The target, an amino acid-binding ACT domain protein from Campylobacterales: MSKIIKQLSVFVENKKGELSDITTLLASSNVSIKSINLSDASDFGILRLIVSDNDKAKAILNEAGFSSRFTDVFAVEVSDHIGSFNSVIKALAKENINIEYTYTLSNAQIGAFIFKVSDRELTHAIKTLESDGINLLSEV

The starting design, a 68-residue minibinder: PPPTSASERRRNRRLKRQSRALIRELRRIGAASERLVRFLQEVLANFADSDLQLFVDFLQRWLARARQ

Folding the sequences together gives this model.
Amino acid sequence: MSKIIKQLSVFVENKKGELSDITTLLASSNVSIKSINLSDASDFGILRLIVSDNDKAKAILNEAGFSSRFTDVFAVEVSDHIGSFNSVIKALAKENINIEYTYTLSNAQIGAFIFKVSDRELTHAIKTLESDGINLLSEV
Amino acid sequence: PPPTSASERRRNRRLKRQSRALIRELRRIGAASERLVRFLQEVLANFADSDLQLFVDFLQRWLARARQ
């Protein structure tokens, strides 16, 4: 299934410099960040990264003492047509597929959103969206 | 093969129970204050199901370090 994208999910504490430490570690190891999202954080949060080299990023962060895991997500290409995002939401809702979260994929050349659904529903979600003519990006 | 709905719910319940037990142990050994325990419980309540294992991993690492 070439439409599944690996996200690196990193547990972070809300303290000064932690985000900077992570991004500095990745940059110094020649790993680029394609998209970044920080969940709602009071004292703790989940930093969600789409990166150029997943295994290298995870290894570097683990060596530095961060907890991280790969998370399977998918990316939906979104046109600037009014209602294109709503079409995705409606297609998934029609199949009773819960969206755990979504965020923008920060690739400046293509408008896209990352979606997380349960692993159980992942293949069904992808097939549903493809059958509705919605374009999904391949794994990076 | 993808997990069934029942197996997924069972996994999530187990991870939540495990998280609560780890948080209690951190409190018991003095590694976490009462205030920090309340924050951890609030954080647990707000995580997406897919992030539960990552939270358990973090708590396990913390507890292991605190026991050293």
């Amino acid at each position: 299934m070439s439409k599944i994208i690996k996200q690196l999910s990193v547990f972070v504490e809300n303290k000064k410099g932690e985000l900077s430490d992570i991004t500095t570690l990745l940059a110094s190891s020649n790993v680029s960040i394609k998209s970044i999202n920080l969940s709602d954080a009071s004292d703790f949060g989940i930093l969600r990264l789409i990166v150029s080299d997943n295994d290298k990023a995870k290894a570097i962060l683990n060596e530095a003492g961060f907890s991280s895991r790969f998370t399977d997500v998918f990316a939906v290409e979104v046109s600037d047509h009014i209602g294109s995002f709503n079409s995705v939401i409606k297609a998934l809702a029609k199949e009773n597929i819960n969206i755990e979260y979504t965020y923008t994929l920060s690739n400046a050349q293509i408008g896209a959103f990352i979606f997380k659904v349960s692993d159980r529903e992942l293949t069904h979600a992808i097939k549903t969206l493809e059958s509705d003519g919605i374009n999904l990006l391949s794994e990076v | 093969p993808p997990p069934t709905s029942a197996s997924e719910r069972r996994r999530n319940r187990r991870l939540k129970r495990q998280s609560r037990a780890l948080i209690r142990e951190l409190r018991r050994i003095g590694a976490a204050s009462e205030r920090l325990v309340r924050f951890l419980q609030e954080v647990l309540a707000n995580f997406a199901d897919s992030d539960l294992q990552l939270f358990v991993d973090f708590l396990q690492r913390w507890l292991a370090r605190a026991r050293q």

The site lies mostly on the target's strands, where hydrophobic F11, F44 and I46 sit among charged R48, R69 and E100. The binder covers it with helices 2 and 3 and the loop between them, while helix 1 meets target S118 and R120. All structures and binding outcomes here are computed, not measured. Each mutant is compared with the parent sequence, meaning the best design so far.

## Mutant 1: L54R

The L54R mutant's predicted grip on the target is far looser than before. In helix 3, binder L54 nestles among target S9, V10, F11, I46 and S67 through R69. With arginine, no reliable bound arrangement emerges, probably because a long, charged side chain suits this snug spot poorly.

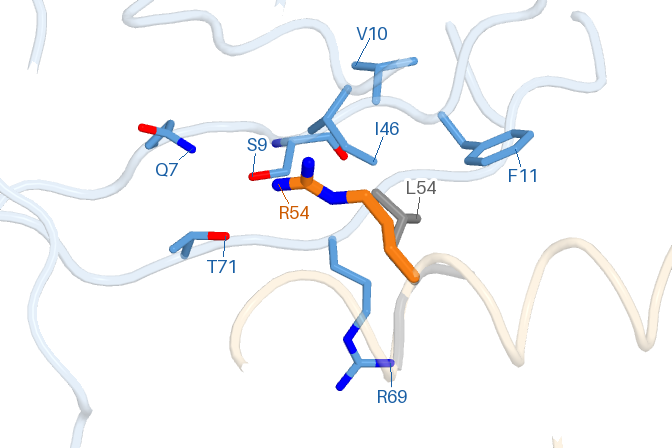
L54R overlaid on the parent's pose near target F11, I46 and R69, with the old side chain gray, the new one orange and target residues blue. Here and below, any dashes link polar atoms that lie close in one sampled model; the text goes by what most predictions agree on, which may be fewer bonds.

## Mutant 2: F47P/F58Y

For F47P/F58Y, the interface is predicted to bind far worse. Binder F47, in the loop, rests on target F11 and I46, and binder F58, in helix 3, on target F11 and F44. The mutant cannot be placed with confidence; a constrained loop or a buried hydroxyl could be responsible.

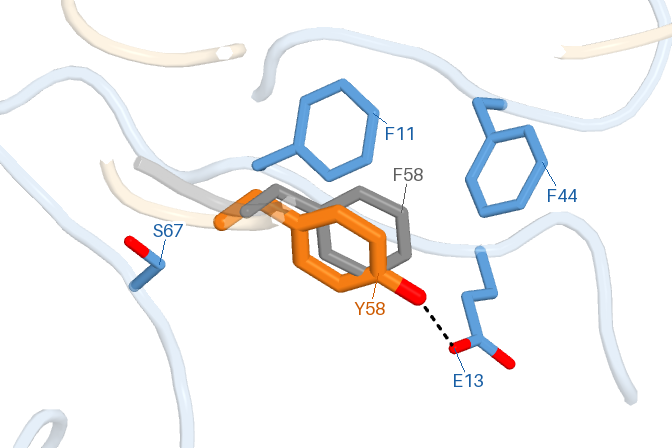
F58Y beside target F11, E13, F44 and S67.

## Mutant 3: V43H

V43H is expected to bind about as tightly as the parent sequence, which is retained. Binder V43, in helix 2, touches target F44, whereas histidine finds no stable partner, and binder F47 also loses target I46. These contacts appear dispensable here.

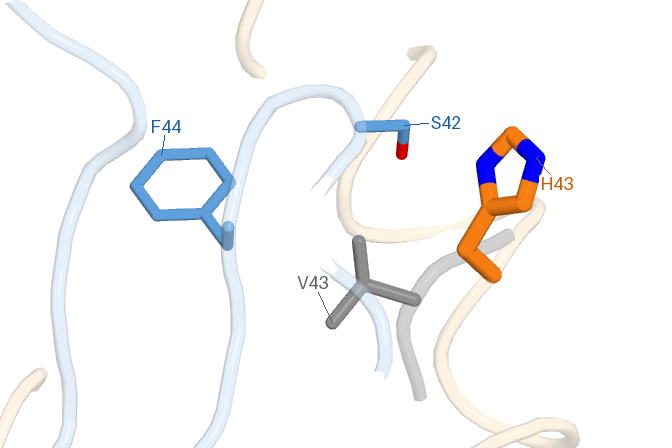
V43H near target S42 and F44.

## Mutant 4: F58L/R61L

Predicted binding deteriorates sharply after F58L/R61L. The edits remove the binder ring lying against target F11 and F44, and the helix 3 arginine that hydrogen-bonds to target N62, S67 and the backbone of G65 and F66. No dependable complex results, and either loss could explain it.

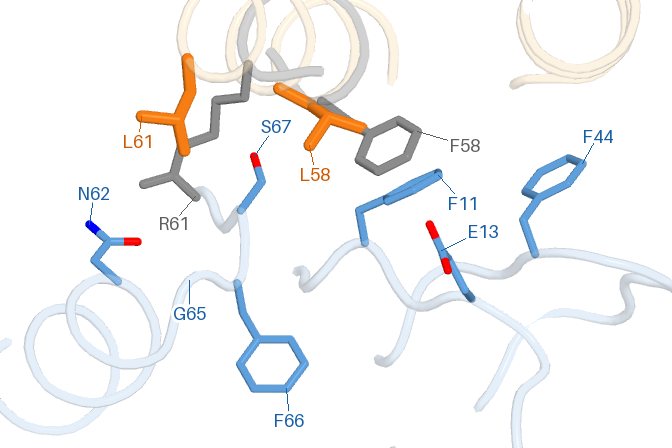
F58L/R61L with target F11, F44, N62 and S67.

## Mutant 5: S5L/F47I

The S5L/F47I mutant's modelled grip is far tighter, and it becomes the parent sequence. Binder L5, in helix 1, lies against target R120 as serine did. Binder I47 only grazes target I46 and gives up target F11, which binder V43 now reaches. Leucine may cover the arginine's aliphatic stem better, or the smaller loop residue may let helix 2 settle; neither edit can be credited alone.

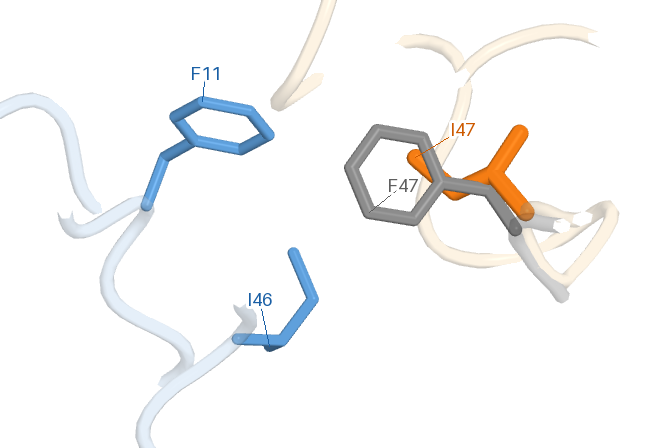
F47I beside target F11 and I46.

## Mutant 6: D51Q/D57Q

For D51Q/D57Q, the computed interface binds far worse. On helix 3, binder D51 touches target I46 and forms a salt bridge with target R48, while binder D57 pairs with target R69. The glutamines leave the binder's placement uncertain, suggesting that at least one negative charge matters.

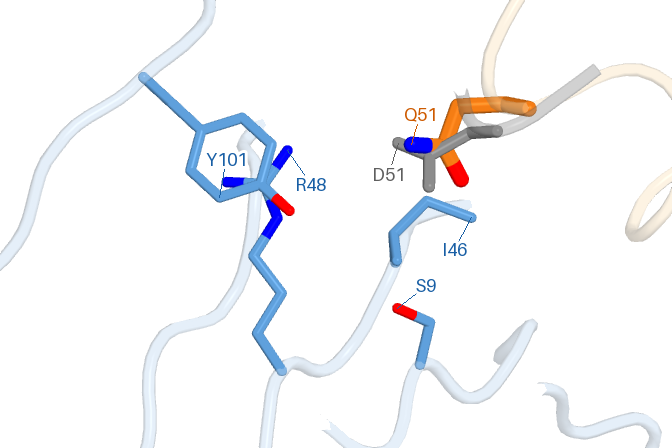
D51Q among target S9, I46, R48 and Y101.

## Mutant 7: A48R

A48R is predicted to bind about as tightly as the parent sequence and is not kept. The binder's loop alanine brushes target E100 and Y101; arginine leans on Y101 and hydrogen-bonds to the E100 backbone. However, it approaches the target's own positive R48, and binder E8 and S50 each lose a hydrogen bond, so gains and costs may cancel.

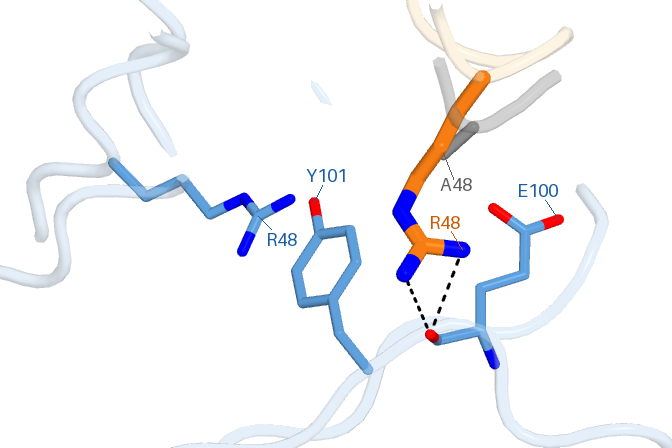
Binder edit A48R near target R48, E100 and Y101.

## Mutant 8: E8F

Modelled binding deteriorates greatly after E8F. Binder E8, in helix 1, hydrogen-bonds to target S118 and forms a salt bridge with target R120. Phenylalanine merely rests against S118, apparently a poor substitute for those polar interactions.

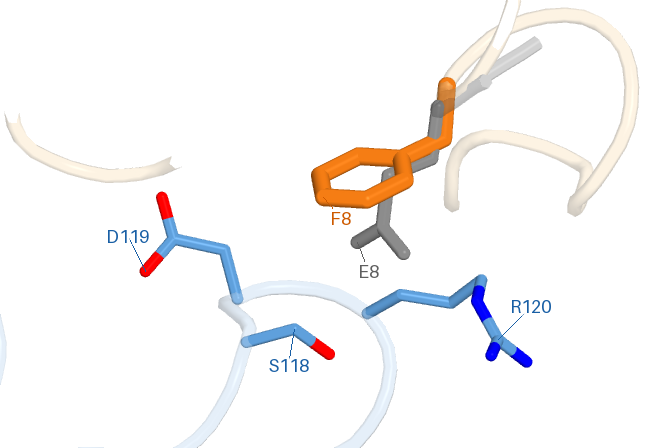
E8F beside target S118, D119 and R120.

## Mutant 9: L5P

The L5P mutant's predicted grip is looser than before. Both side chains contact target R120, and binder L36 even gains target F44, so the contacts do not explain the decline. Proline may disturb helix 1 or offer less surface than leucine.

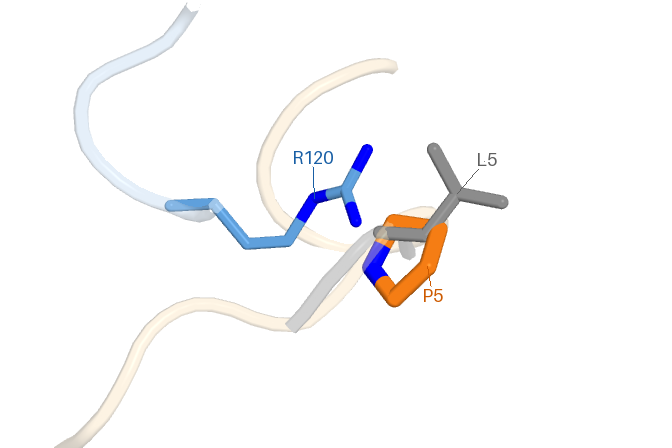
L5P next to target R120.

## Mutant 10: E8H/I47Y

For E8H/I47Y, the interface is expected to bind far worse, and no trustworthy complex emerges. Histidine removes the binder carboxylate that engages target S118 and R120, while tyrosine adds bulk where the loop skims target I46. Given E8F, the first edit might suffice, but the two are not separated.

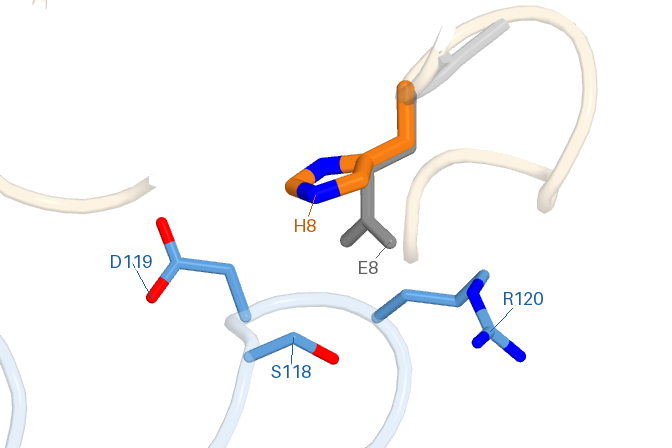
E8H with target S118, D119 and R120.

## Mutant 11: L40N/D57V

L40N/D57V is predicted to bind less tightly than the parent sequence. In helix 2, binder N40 loses leucine's contact with target F44. Binder V57 only brushes target S67 and R69, with the salt bridge gone. Other helix 2 contacts shift too, so lost hydrophobic packing and lost charge pairing are both plausible causes.

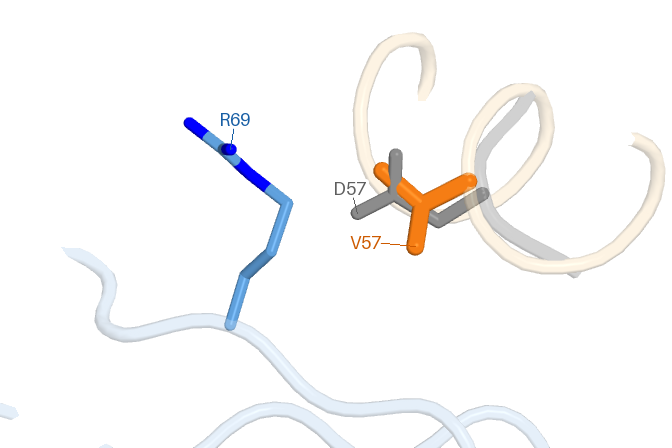
D57V beside target R69.

## Mutant 12: D51W/R65N

Computed binding deteriorates steeply after D51W/R65N, leaving no well-defined placement. Binder R65, late in helix 3, has only a glancing contact with target G65. The likelier cause is therefore bulky tryptophan replacing the aspartate that sits on target I46 and pairs with target R48.

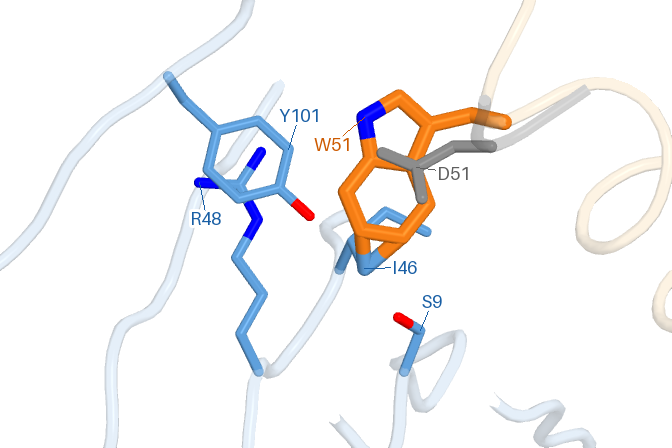
D51W among target S9, I46, R48 and Y101.

## Mutant 13: D51I/L54F

The D51I/L54F mutant's modelled grip is far looser, and its position on the target is uncertain. Isoleucine cannot keep the salt bridge to target R48, and phenylalanine may overfill the leucine's space by target F11 and I46. Either could unseat helix 3.

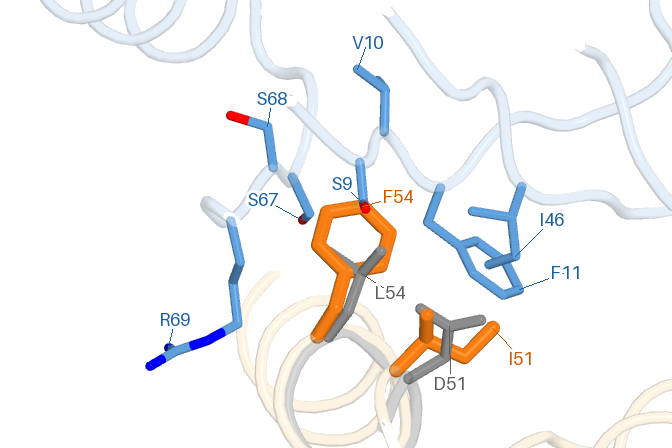
D51I/L54F overlaid on the parent's pose near target S9, F11, I46 and R69.

## Mutant 14: D49P

For D49P, the interface is predicted to bind better, and the edit joins the parent sequence. Binder D49 hardly reaches target E100, whereas proline sits against it; target I46 also trades contact with binder L54 for binder I47. Removing a negative charge near a glutamate may help, and proline often suits the start of a helix, as here in helix 3.

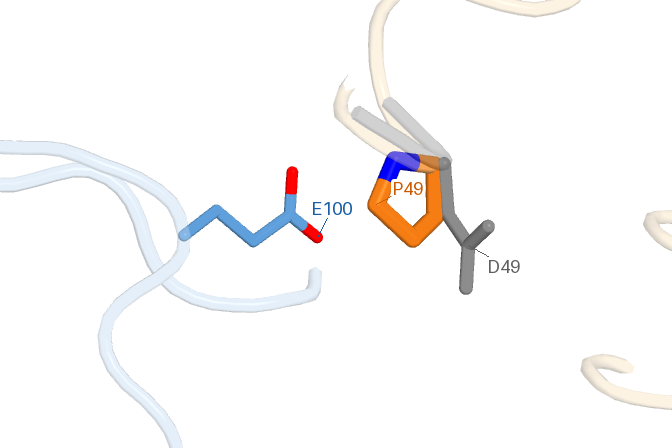
D49P next to target E100.

## Mutant 15: E8R

E8R is expected to bind far less tightly than the parent sequence. Binder R8 still touches target S118, but loses the hydrogen bond and puts a positive charge beside target R120, formerly a salt-bridge partner. Some distant packing also slips. As with phenylalanine and histidine, the missing carboxylate is a likely cause.

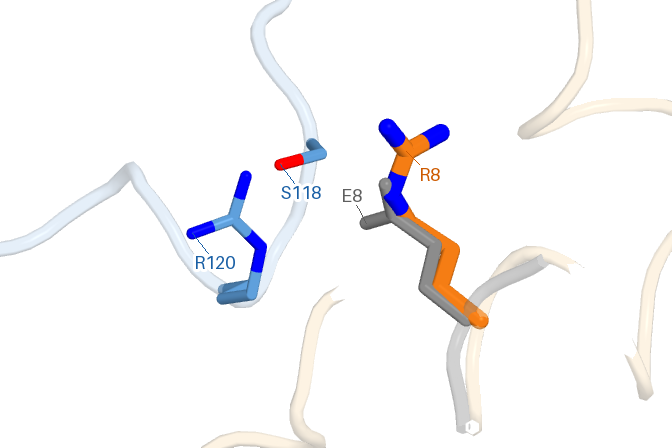
E8R beside target S118 and R120.

## Mutant 16: P3Y/F39A

Predicted binding improves after P3Y/F39A, and both edits are carried forward. In the binder's opening loop, Y3 touches target R120 more lightly than proline did. In helix 2, binder A39 keeps phenylalanine's contacts with target D43 and F44. The contacts do not explain the gain, though alanine may fit more easily.

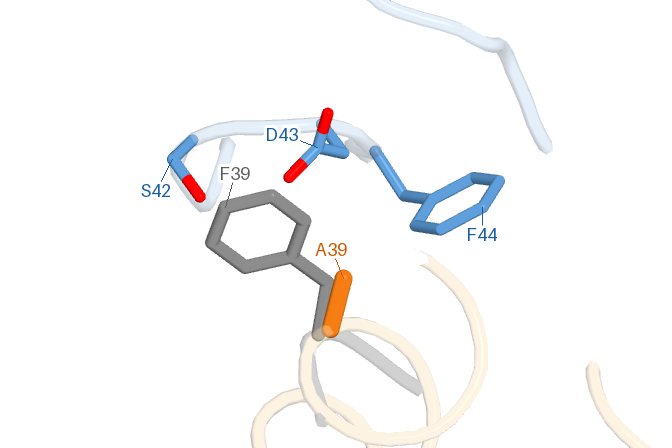
F39A near target S42, D43 and F44.

## Mutant 17: L36V

The L36V mutant's computed grip is essentially no tighter or looser, so the parent sequence stays. Binder L36, in helix 2, skims target D43 and F44, and valine skims only F44. The position seems peripheral.

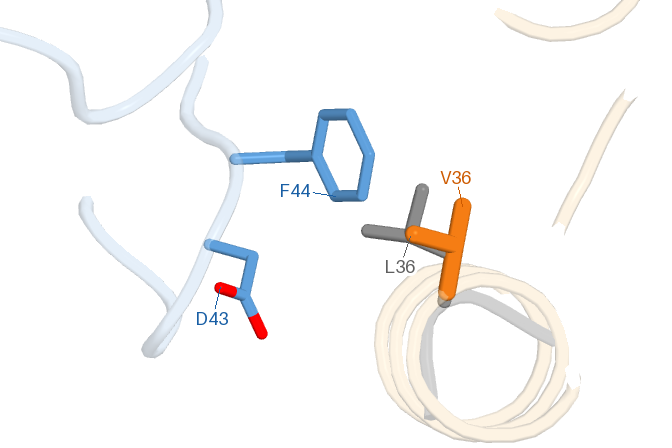
L36V beside target D43 and F44.

## What the target wants

The best design carries P3Y/S5L/F39A/F47I/D49P and is predicted to bind far better than the start, with a confidently modelled interface: PPYTLASERRRNRRLKRQSRALIRELRRIGAASERLVRALQEVLANIAPSDLQLFVDFLQRWLARARQ

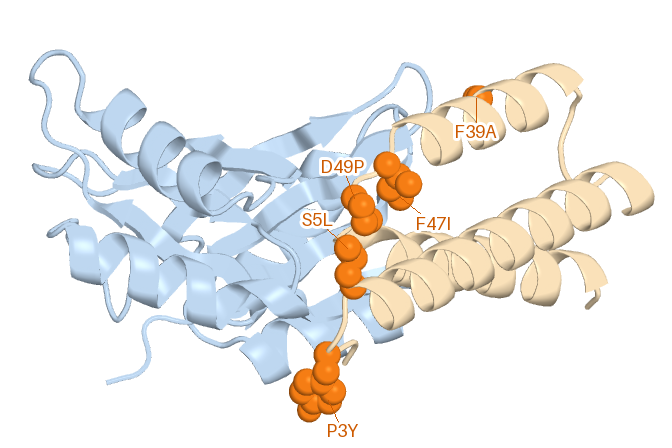
The final complex, with the target pale blue, the binder pale orange and side chains that differ from the start as orange spheres.

The predictions favor a hydrophobic center over target F11, F44 and I46, supplied by binder L54, F55 and F58 with L40, V43 and I47. Bigger is not necessarily better: the improved designs carry smaller residues at binder positions 39 and 47, though each arrives with another edit. Leucine is preferred to proline at binder position 5, and proline to aspartate at 49, while positions 36, 43 and 48 tolerate the substitutions tried.

Around that center, the predictions favor acidic side chains facing the target's arginines. The case is clearest for binder E8 with target R120. Binder D51 with target R48, binder D57 with target R69, and the hydrogen bonds of binder R61 also look worth keeping, although they are tested only in paired edits. The changes to avoid are removing those acids, reversing the charge at binder position 8, and putting charge, or possibly extra bulk, in place of binder L54.